User: The target is an Immunity protein 63 domain-containing protein from Rhizobium, or possibly one domain of it.

Its sequence is: MPKIIDDLVYFLERQVDGKYQIEGEHGLADLGNTVPGFGDRITLTIHNAGISIMEVVGRHFVRHYDEASDSEWIAWFIIVQSIDLPEADDLFDVINEHYRRWVRAHPDE

The starting design, an 81-residue minibinder, is: SLFEILQSFLRRIYNALANKIIKDPNASEEEVIEKHDKLTQRILDYADENPEEVSEESKEKLKELAKDYRKQLLELFEAQQ

The predicted pose of the binder on its target:
Amino acid sequence: MPKIIDDLVYFLERQVDGKYQIEGEHGLADLGNTVPGFGDRITLTIHNAGISIMEVVGRHFVRHYDEASDSEWIAWFIIVQSIDLPEADDLFDVINEHYRRWVRAHPDE
Amino acid sequence: SLFEILQSFLRRIYNALANKIIKDPNASEEEVIEKHDKLTQRILDYADENPEEVSEESKEKLKELAKDYRKQLLELFEAQQ
């Protein structure tokens, strides 16, 4: 039987031109053994500088066989699209404020 | 690298606004371009604030990328006529 390589979760942004951009790669365990569902939002921030919101628009459970290594590679490919939300600025302000509060509460971390 | 992170934010800003134009036939060119310029300026300002992580050459590349994305947004509006 083929050797099974660890479960991975890739996030691919479907761009306007139809091409995919890799936005992230995680082990399934690092995500708490969960895969984001359709309509879930992936929000990336730089403190006080930027916010990007992506929405899950597709999921592929991939089993990929490689004859050379006699192995099966198993991965999730999560397809996301960047979205413009009216509330993004307000959400960003809240995130920045709660991060600042967290830092004050954990000065040794 | 911080440069690559900032490139990614510029790309996602473009994609979000481009998707808005495609999905909403009533999208305002003035509002979209104003939002693009505001959001990308915050990214460029952040690059300026971190000169030890983002070289002057990299800052110029980010400025050119923002200009190119801005041009692409305008082209999308033109294509909808």

Where do they meet?

Expert: The target's site spans strands bearing L44, I46, G50 and S52, the acidic strand residues E13 and E23, and two more acids, D84 in a loop and D89 in a helix. The binder's first two helices face it. All structures here are predicted, and every verdict on binding comes from scoring their interfaces, not from measurement.

User: Binder F9, in helix 1, lies against target residues 44–46 and 50–52. In helix 2, K35 and K38 form salt bridges with target D84 and D89. What do the substitutions F9→L, K35→Y and K38→E do?

Expert: Predicted binding is much weaker. L9 reaches only target I46 and G50, both bridges disappear, and E38 puts negative charge beside target D89. Lost packing and repulsion probably both contribute.

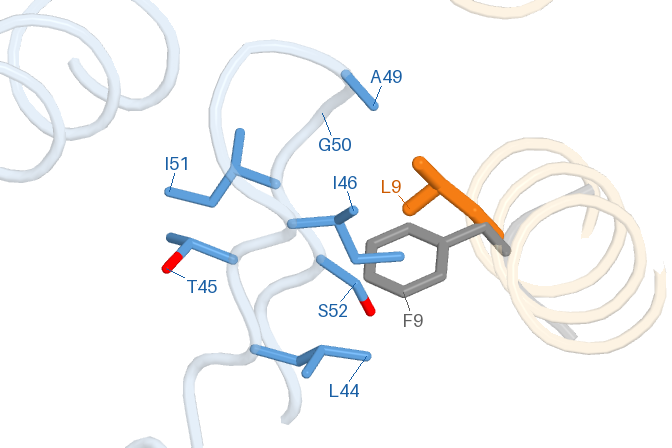
F9→L is shown with target L44, I46, G50 and S52, the old side chain gray, the new orange and the target blue. These views use one predicted model apiece and draw its polar contacts as dashes; the text follows the consensus of the predictions, so the two can differ.

User: Binder R11 pairs with target E13 and E23, N15 hydrogen-bonds to target E13, and L17 and K35 touch target D84. What about R11→L, N15→Y, L17→K and K35→H?

Expert: This mutant is a far poorer predicted binder. Y15 bonds to target Q15 and K17 bridges to target D84, but L11 loses steady contact and H35 keeps little. The lost charge pairs seem to outweigh the new one.

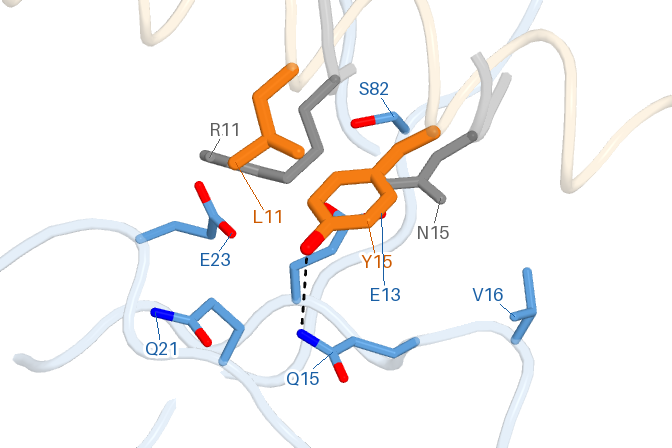
N15→Y and R11→L appear with target E13, Q15 and E23.

User: And K38→R, I43→L and P51→S? K38 pairs with target D89, I43 in helix 2 grazes target A49 and G50, and loop residue P51 has no steady partner.

Expert: They give a predicted gain, and this mutant becomes the parent for further substitutions. R38 keeps the bridge, L43 also brushes target I46, and binder R42 settles against target A49. Helix 2 may fit more closely, though no single substitution can be credited.

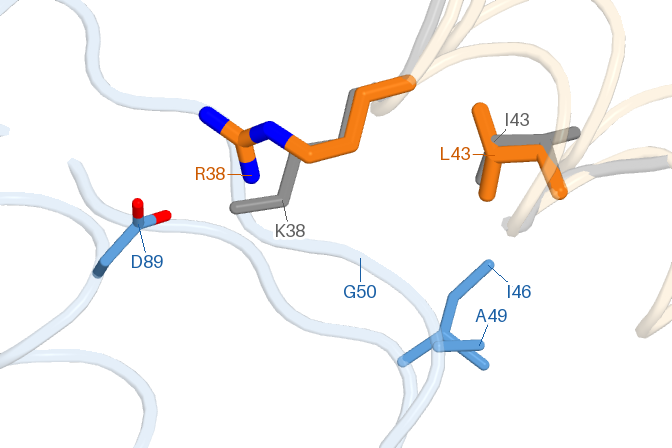
I43→L and K38→R appear with target I46, A49, G50 and D89.

User: What of I22→L, L39→K, S58→G and K61→A? I22 skims target V16, while L39 in helix 2 and the two helix 3 residues lack steady contacts.

Expert: Predicted binding is about the same, so the parent stays. K39 adds a salt bridge to target D89, and the contacts do not explain why no benefit follows.

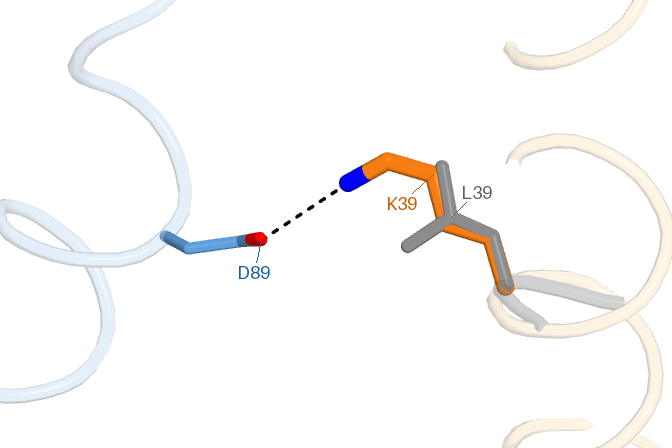
L39→K is shown with target D89.

User: Suppose F9→L comes with L17→K, K35→S and L43→I. F9 covers the target's strands, L43 grazes them, and L17 and K35 meet target D84.

Expert: That is a large predicted loss. K17 bridges to target D84 as S35 lets go, I43 only skims target A49, and L9 misses target L44, T45, I51 and S52. Leucine again seems too small to replace the ring.

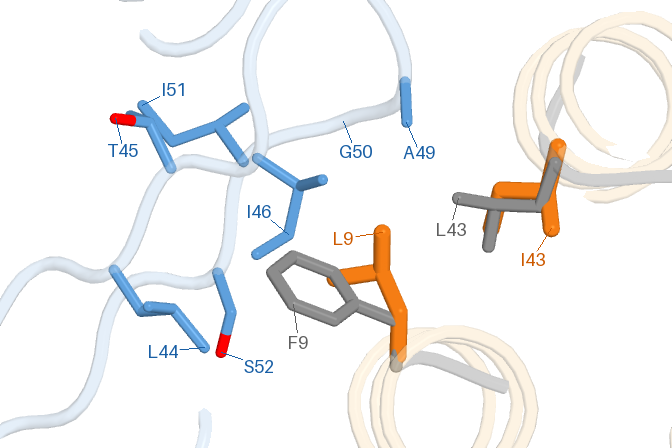
F9→L and L43→I appear with target L44, I46, A49 and S52.

User: Binder L6 brushes target I46, R12 engages target E23, S52 and M54, A16 rests on target residues 82–84, and K20 pairs with target D84. How do L6→I, R12→L, A16→E and K20→R fare?

Expert: The mutant is far inferior by the score. It has no reliably predicted placement, so its contacts are unknown. Removing a positive charge and adding a negative one plausibly suits this acidic site badly.

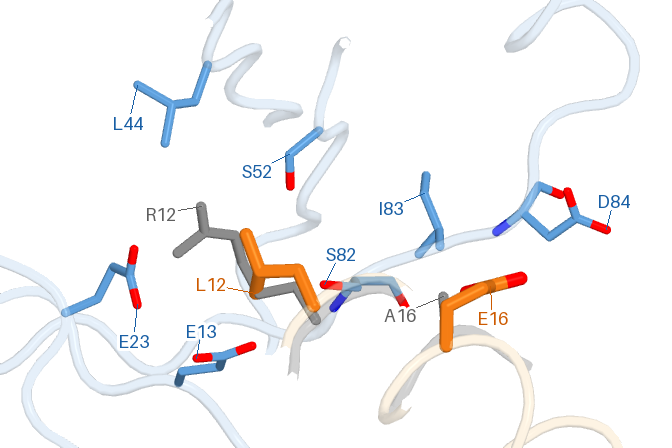
R12→L and A16→E appear with target E23, S52 and D84.

User: What about R12→K, with L17→F, K20→I and L43→I? R12 bonds to target E23 and S52, L17 and K20 contact target D84, and L43 grazes the strands.

Expert: Predicted binding is much weaker. K12 retains the bridge to target E23 but not the hydrogen bond to S52. F17 still touches target D84, while I20 cannot pair with it. These polar losses may add up.

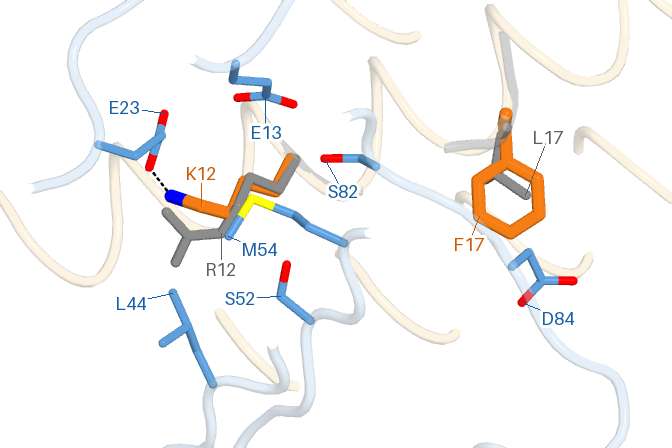
R12→K and L17→F appear with target E23, S52, M54 and D84.

User: Along helix 1, N15 bonds to target E13 and V16, A16 and N19 meet target S82, and K23 skims target Q81. What follows from N15→L, A16→R, N19→D and K23→D?

Expert: A large predicted loss follows. R16 gains bonds to target D84 and the I51 backbone, and D19 bonds to target Q81. However, both asparagines' original hydrogen bonds vanish, as does binder R11's bridge to target E13, perhaps unsettling the helix.

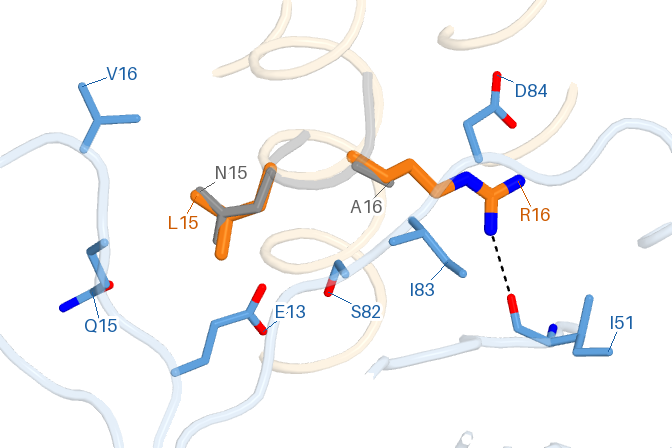
A16→R and N15→L appear with target E13, I51, S82 and D84.

User: Consider F9→Y, L17→W and R42→D. F9 lies on the strands, L17 touches target D84, and R42 contacts target A49 and the N48 backbone.

Expert: This is a poorer predicted binder. Y9 keeps the packing and adds hydrogen bonds to the target's L44 and T45 backbone, but D42 makes little contact and binder K35 loses target D84. The bulky W17 or the added acid may be responsible.

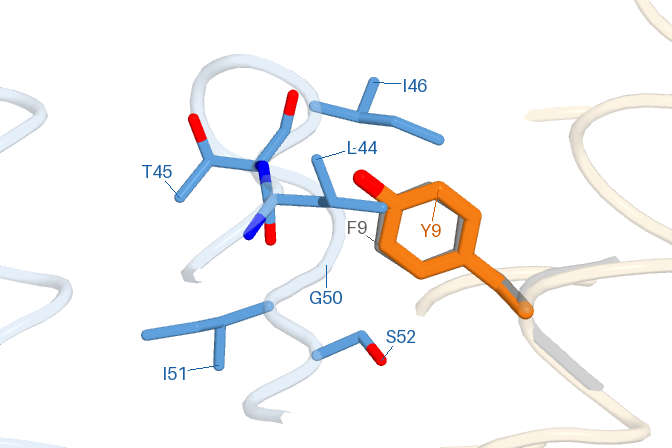
F9→Y is shown with target L44, T45, I46 and S52.

User: And E4→F, S8→G, K20→R and L39→R? Of these, only K20 has a steady partner, target D84.

Expert: Predicted binding is stronger, making this the new parent. R20 preserves the bridge, R39 pairs with both target D84 and D89, and binder R42 meets target F92. Spanning both acids is a plausible reason, although F4 and G8, which lack steady contacts, could act indirectly.

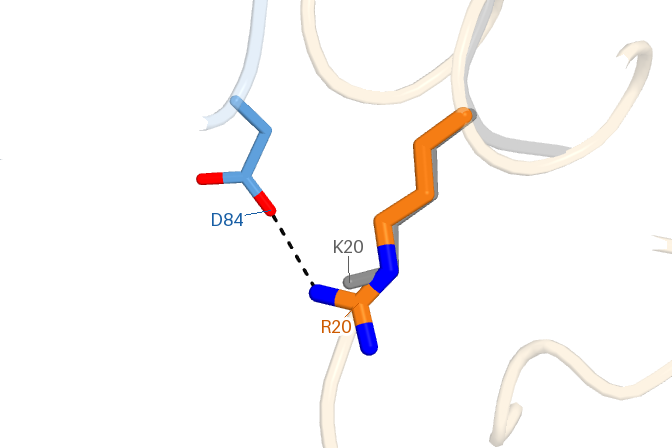
K20→R is shown with target D84.

User: Now binder R38 and R39 share target D89, with R39 also reaching target D84. A16 rests on target residues 82–84, and I22 grazes target V16. What do A16→M, I22→K, R38→K and R39→K do?

Expert: The mutant is about level by the score and is not kept. M16 retains alanine's partners, K38 disengages, and K39 bridges only to target D89. The charge network appears to have some slack.

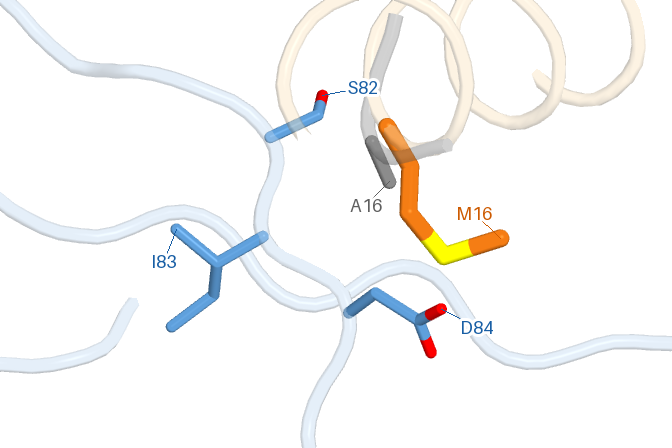
A16→M is shown with target S82, I83 and D84.

User: What about A16→V, N19→Y and R42→K? A16 sits on that same stretch, N19 bonds to the target's S82 backbone, and R42 touches target F92.

Expert: They bring a predicted loss. Y19 bonds instead to the backbone of target R14 and Q15, K42 only grazes target A49, and binder L17 and R20 lose target D84. V16 keeps its partners, but its branching or the larger tyrosine may shift the helix.

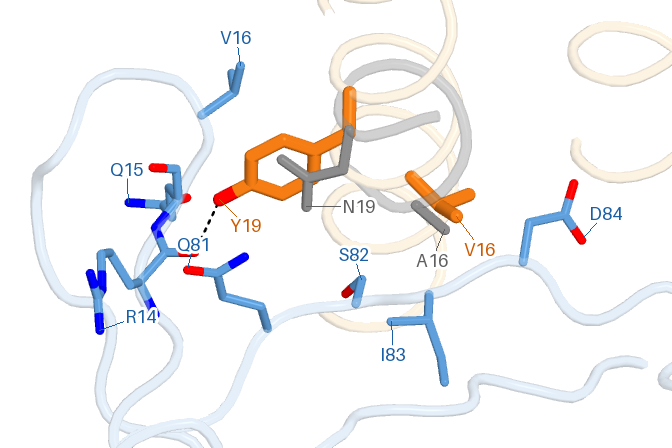
A16→V and N19→Y appear with target R14, Q15, S82 and D84.

User: Take R12→T, L17→K, R20→H and R42→M. R12 pairs with target E23, L17 and R20 meet target D84, and R42 leans on target F92.

Expert: Predicted binding is weaker. T12 keeps only a hydrogen bond to target S52, and M42 moves to target A49. Target D84 gains a bridge from K17 and a hydrogen bond from H20, but loses its bridges to binder positions 20, 35 and 39. Reduced charge pairing is the likely cost.

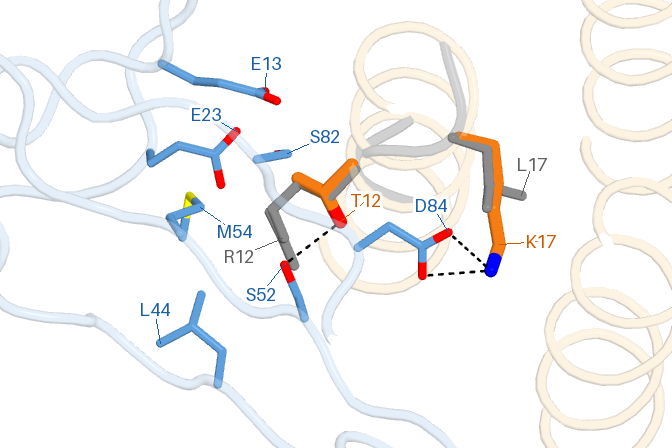
R12→T and L17→K appear with target E23, S52 and D84.

User: Binder L17, R20 and K35 all contact target D84. What happens with L17→S, R20→M and K35→A?

Expert: The result is inferior by the score. S17 and A35 lose contact, while M20 touches the acid without offsetting its charge. Since all three substitutions concern target D84, surrounding it probably matters.

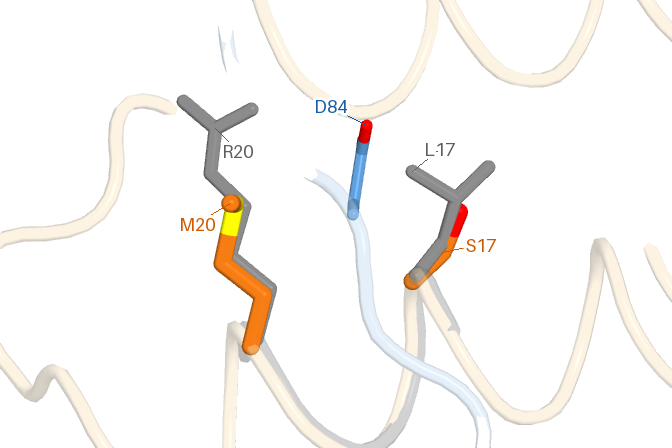
R20→M and L17→S appear with target D84.

User: How about R11→H, N15→Q, A16→E and R39→N? R11 bridges to target E13 and E23, N15 bonds to target E13 and V16, A16 adjoins target D84, and R39 spans target D84 and D89.

Expert: It is a poorer predicted binder. H11 hydrogen-bonds to target E13 and Q15 to target V16, but both arginines' bridges are gone. E16 also sits close to target D84, likely adding repulsion.

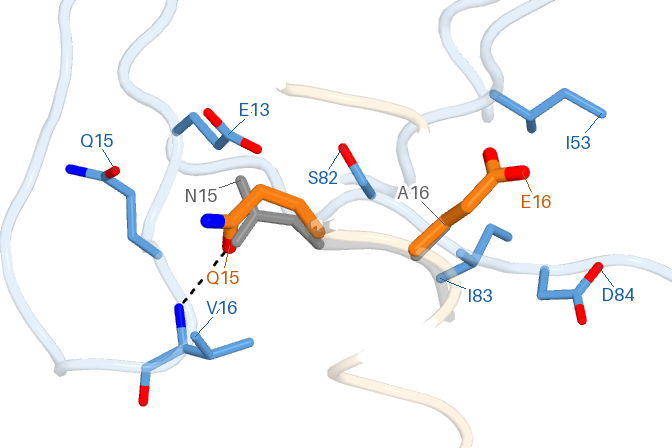
N15→Q and A16→E appear with target E13, V16 and D84.

User: What if F9→Y comes with A18→R and K23→T? F9 covers the strands, A18 touches target V16, and K23 bonds to target Q81.

Expert: Predicted binding hardly changes, and the parent stays. Y9 preserves the packing and bonds to the target's T45 backbone, R18 still touches target V16, and T23 disengages. Tyrosine seems tolerated, suggesting the earlier loss came from its companion substitutions.

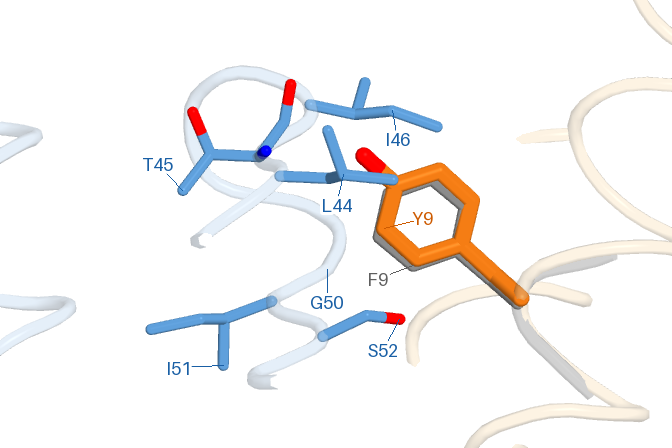
F9→Y is shown with target T45, I46, G50 and S52.

User: Binder I5, R38 and R42 contact target I46, D89 and F92, respectively. What do I5→L, R38→W and R42→A do?

Expert: By the score, the mutant roughly ties with the parent, which is retained. L5 and W38 rest on the same partners, though the bridge from position 38 is lost, and A42 skims target A49. Neither arginine appears essential here.

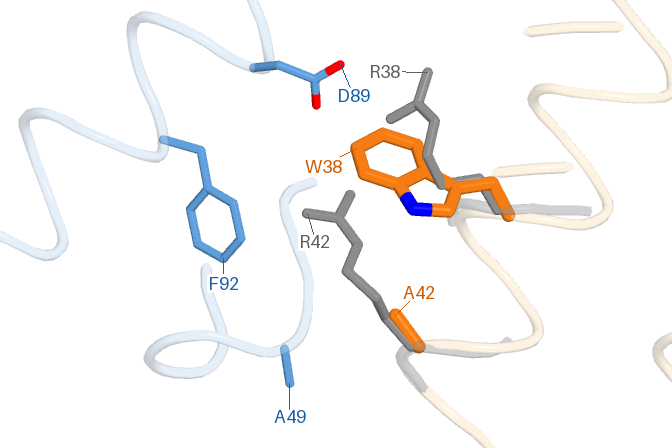
R42→A and R38→W appear with target A49, D89 and F92.

User: And F9→Q, R11→H, R42→I and Y46→L? F9 covers the strands, R11 pairs with target E13 and E23, R42 touches target F92, and Y46 lies against target I46 and A49.

Expert: The predicted loss is large. Q9 touches target I46 and bonds to S52, H11 turns to target Q15, I42 meets target A49, and L46 makes only glancing contact. Losing aromatic packing and salt bridges together probably explains it.

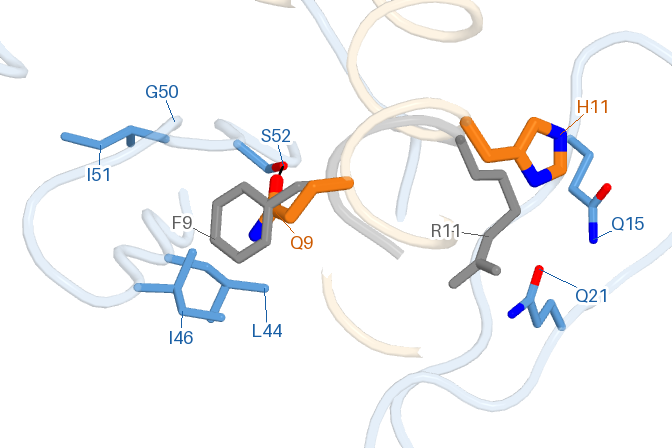
F9→Q and R11→H appear with target Q15, I46 and S52.

User: What about A16→R, K23→Y and L43→Y? A16 rests on target residues 82–84, K23 bonds to target Q81, and L43 touches target A49.

Expert: Predicted binding is weaker. R16 keeps alanine's partners without forming a bridge, and Y23 loses the hydrogen bond. Y43 reaches target G50 while binder F9 loses it, so the larger side chains may be crowding the interface.

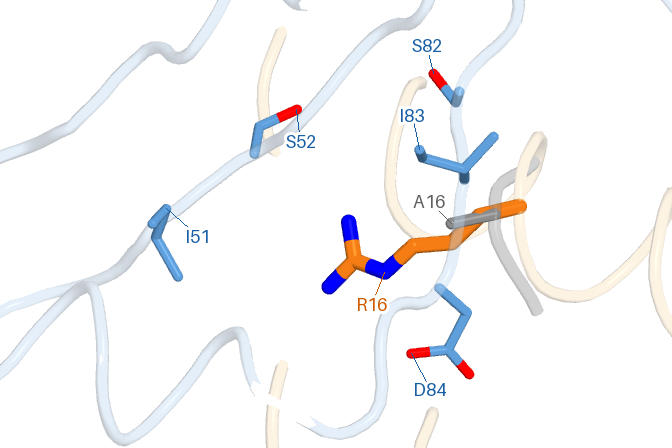
A16→R is shown with target S82, I83 and D84.

User: Which design comes out best?

Expert: The best carries K38→R, I43→L and P51→S, followed by E4→F, S8→G, K20→R and L39→R. It is a better predicted binder than the start, with a confidently modelled interface.

Its sequence is: SLFFILQGFLRRIYNALANRIIKDPNASEEEVIEKHDRRTQRLLDYADENSEEVSEESKEKLKELAKDYRKQLLELFEAQQ

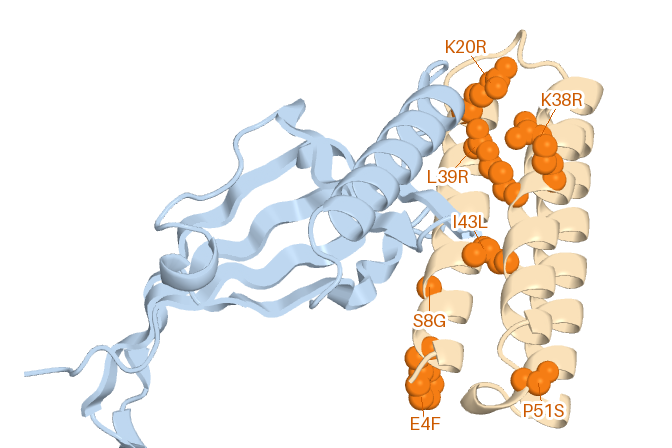
The whole complex shows the target in pale blue and the binder in pale orange, with side chains that differ from the start as orange spheres.

User: What does this target want from a binder?

Expert: Because the substitutions come in groups, individual roles are inferences. The predictions favor an aromatic ring at binder position 9, phenylalanine or tyrosine, across the target's strands. They also favor positive charges facing the acids: arginines at binder positions 11 and 12 for target E13 and E23, and binder R20, K35 and R39 around target D84, with R39 also reaching target D89. Binder N15 and N19 supply hydrogen bonds worth preserving, and alanine or methionine fits position 16. Binder positions 38 and 42 can tolerate some change.

The predictions disfavor designs that put leucine or glutamine at binder position 9, replace R11 or R12, or strip the positive cluster around target D84. Mutants with valine or arginine at binder position 16 also fare worse, as do those placing an acid beside target D84 or D89.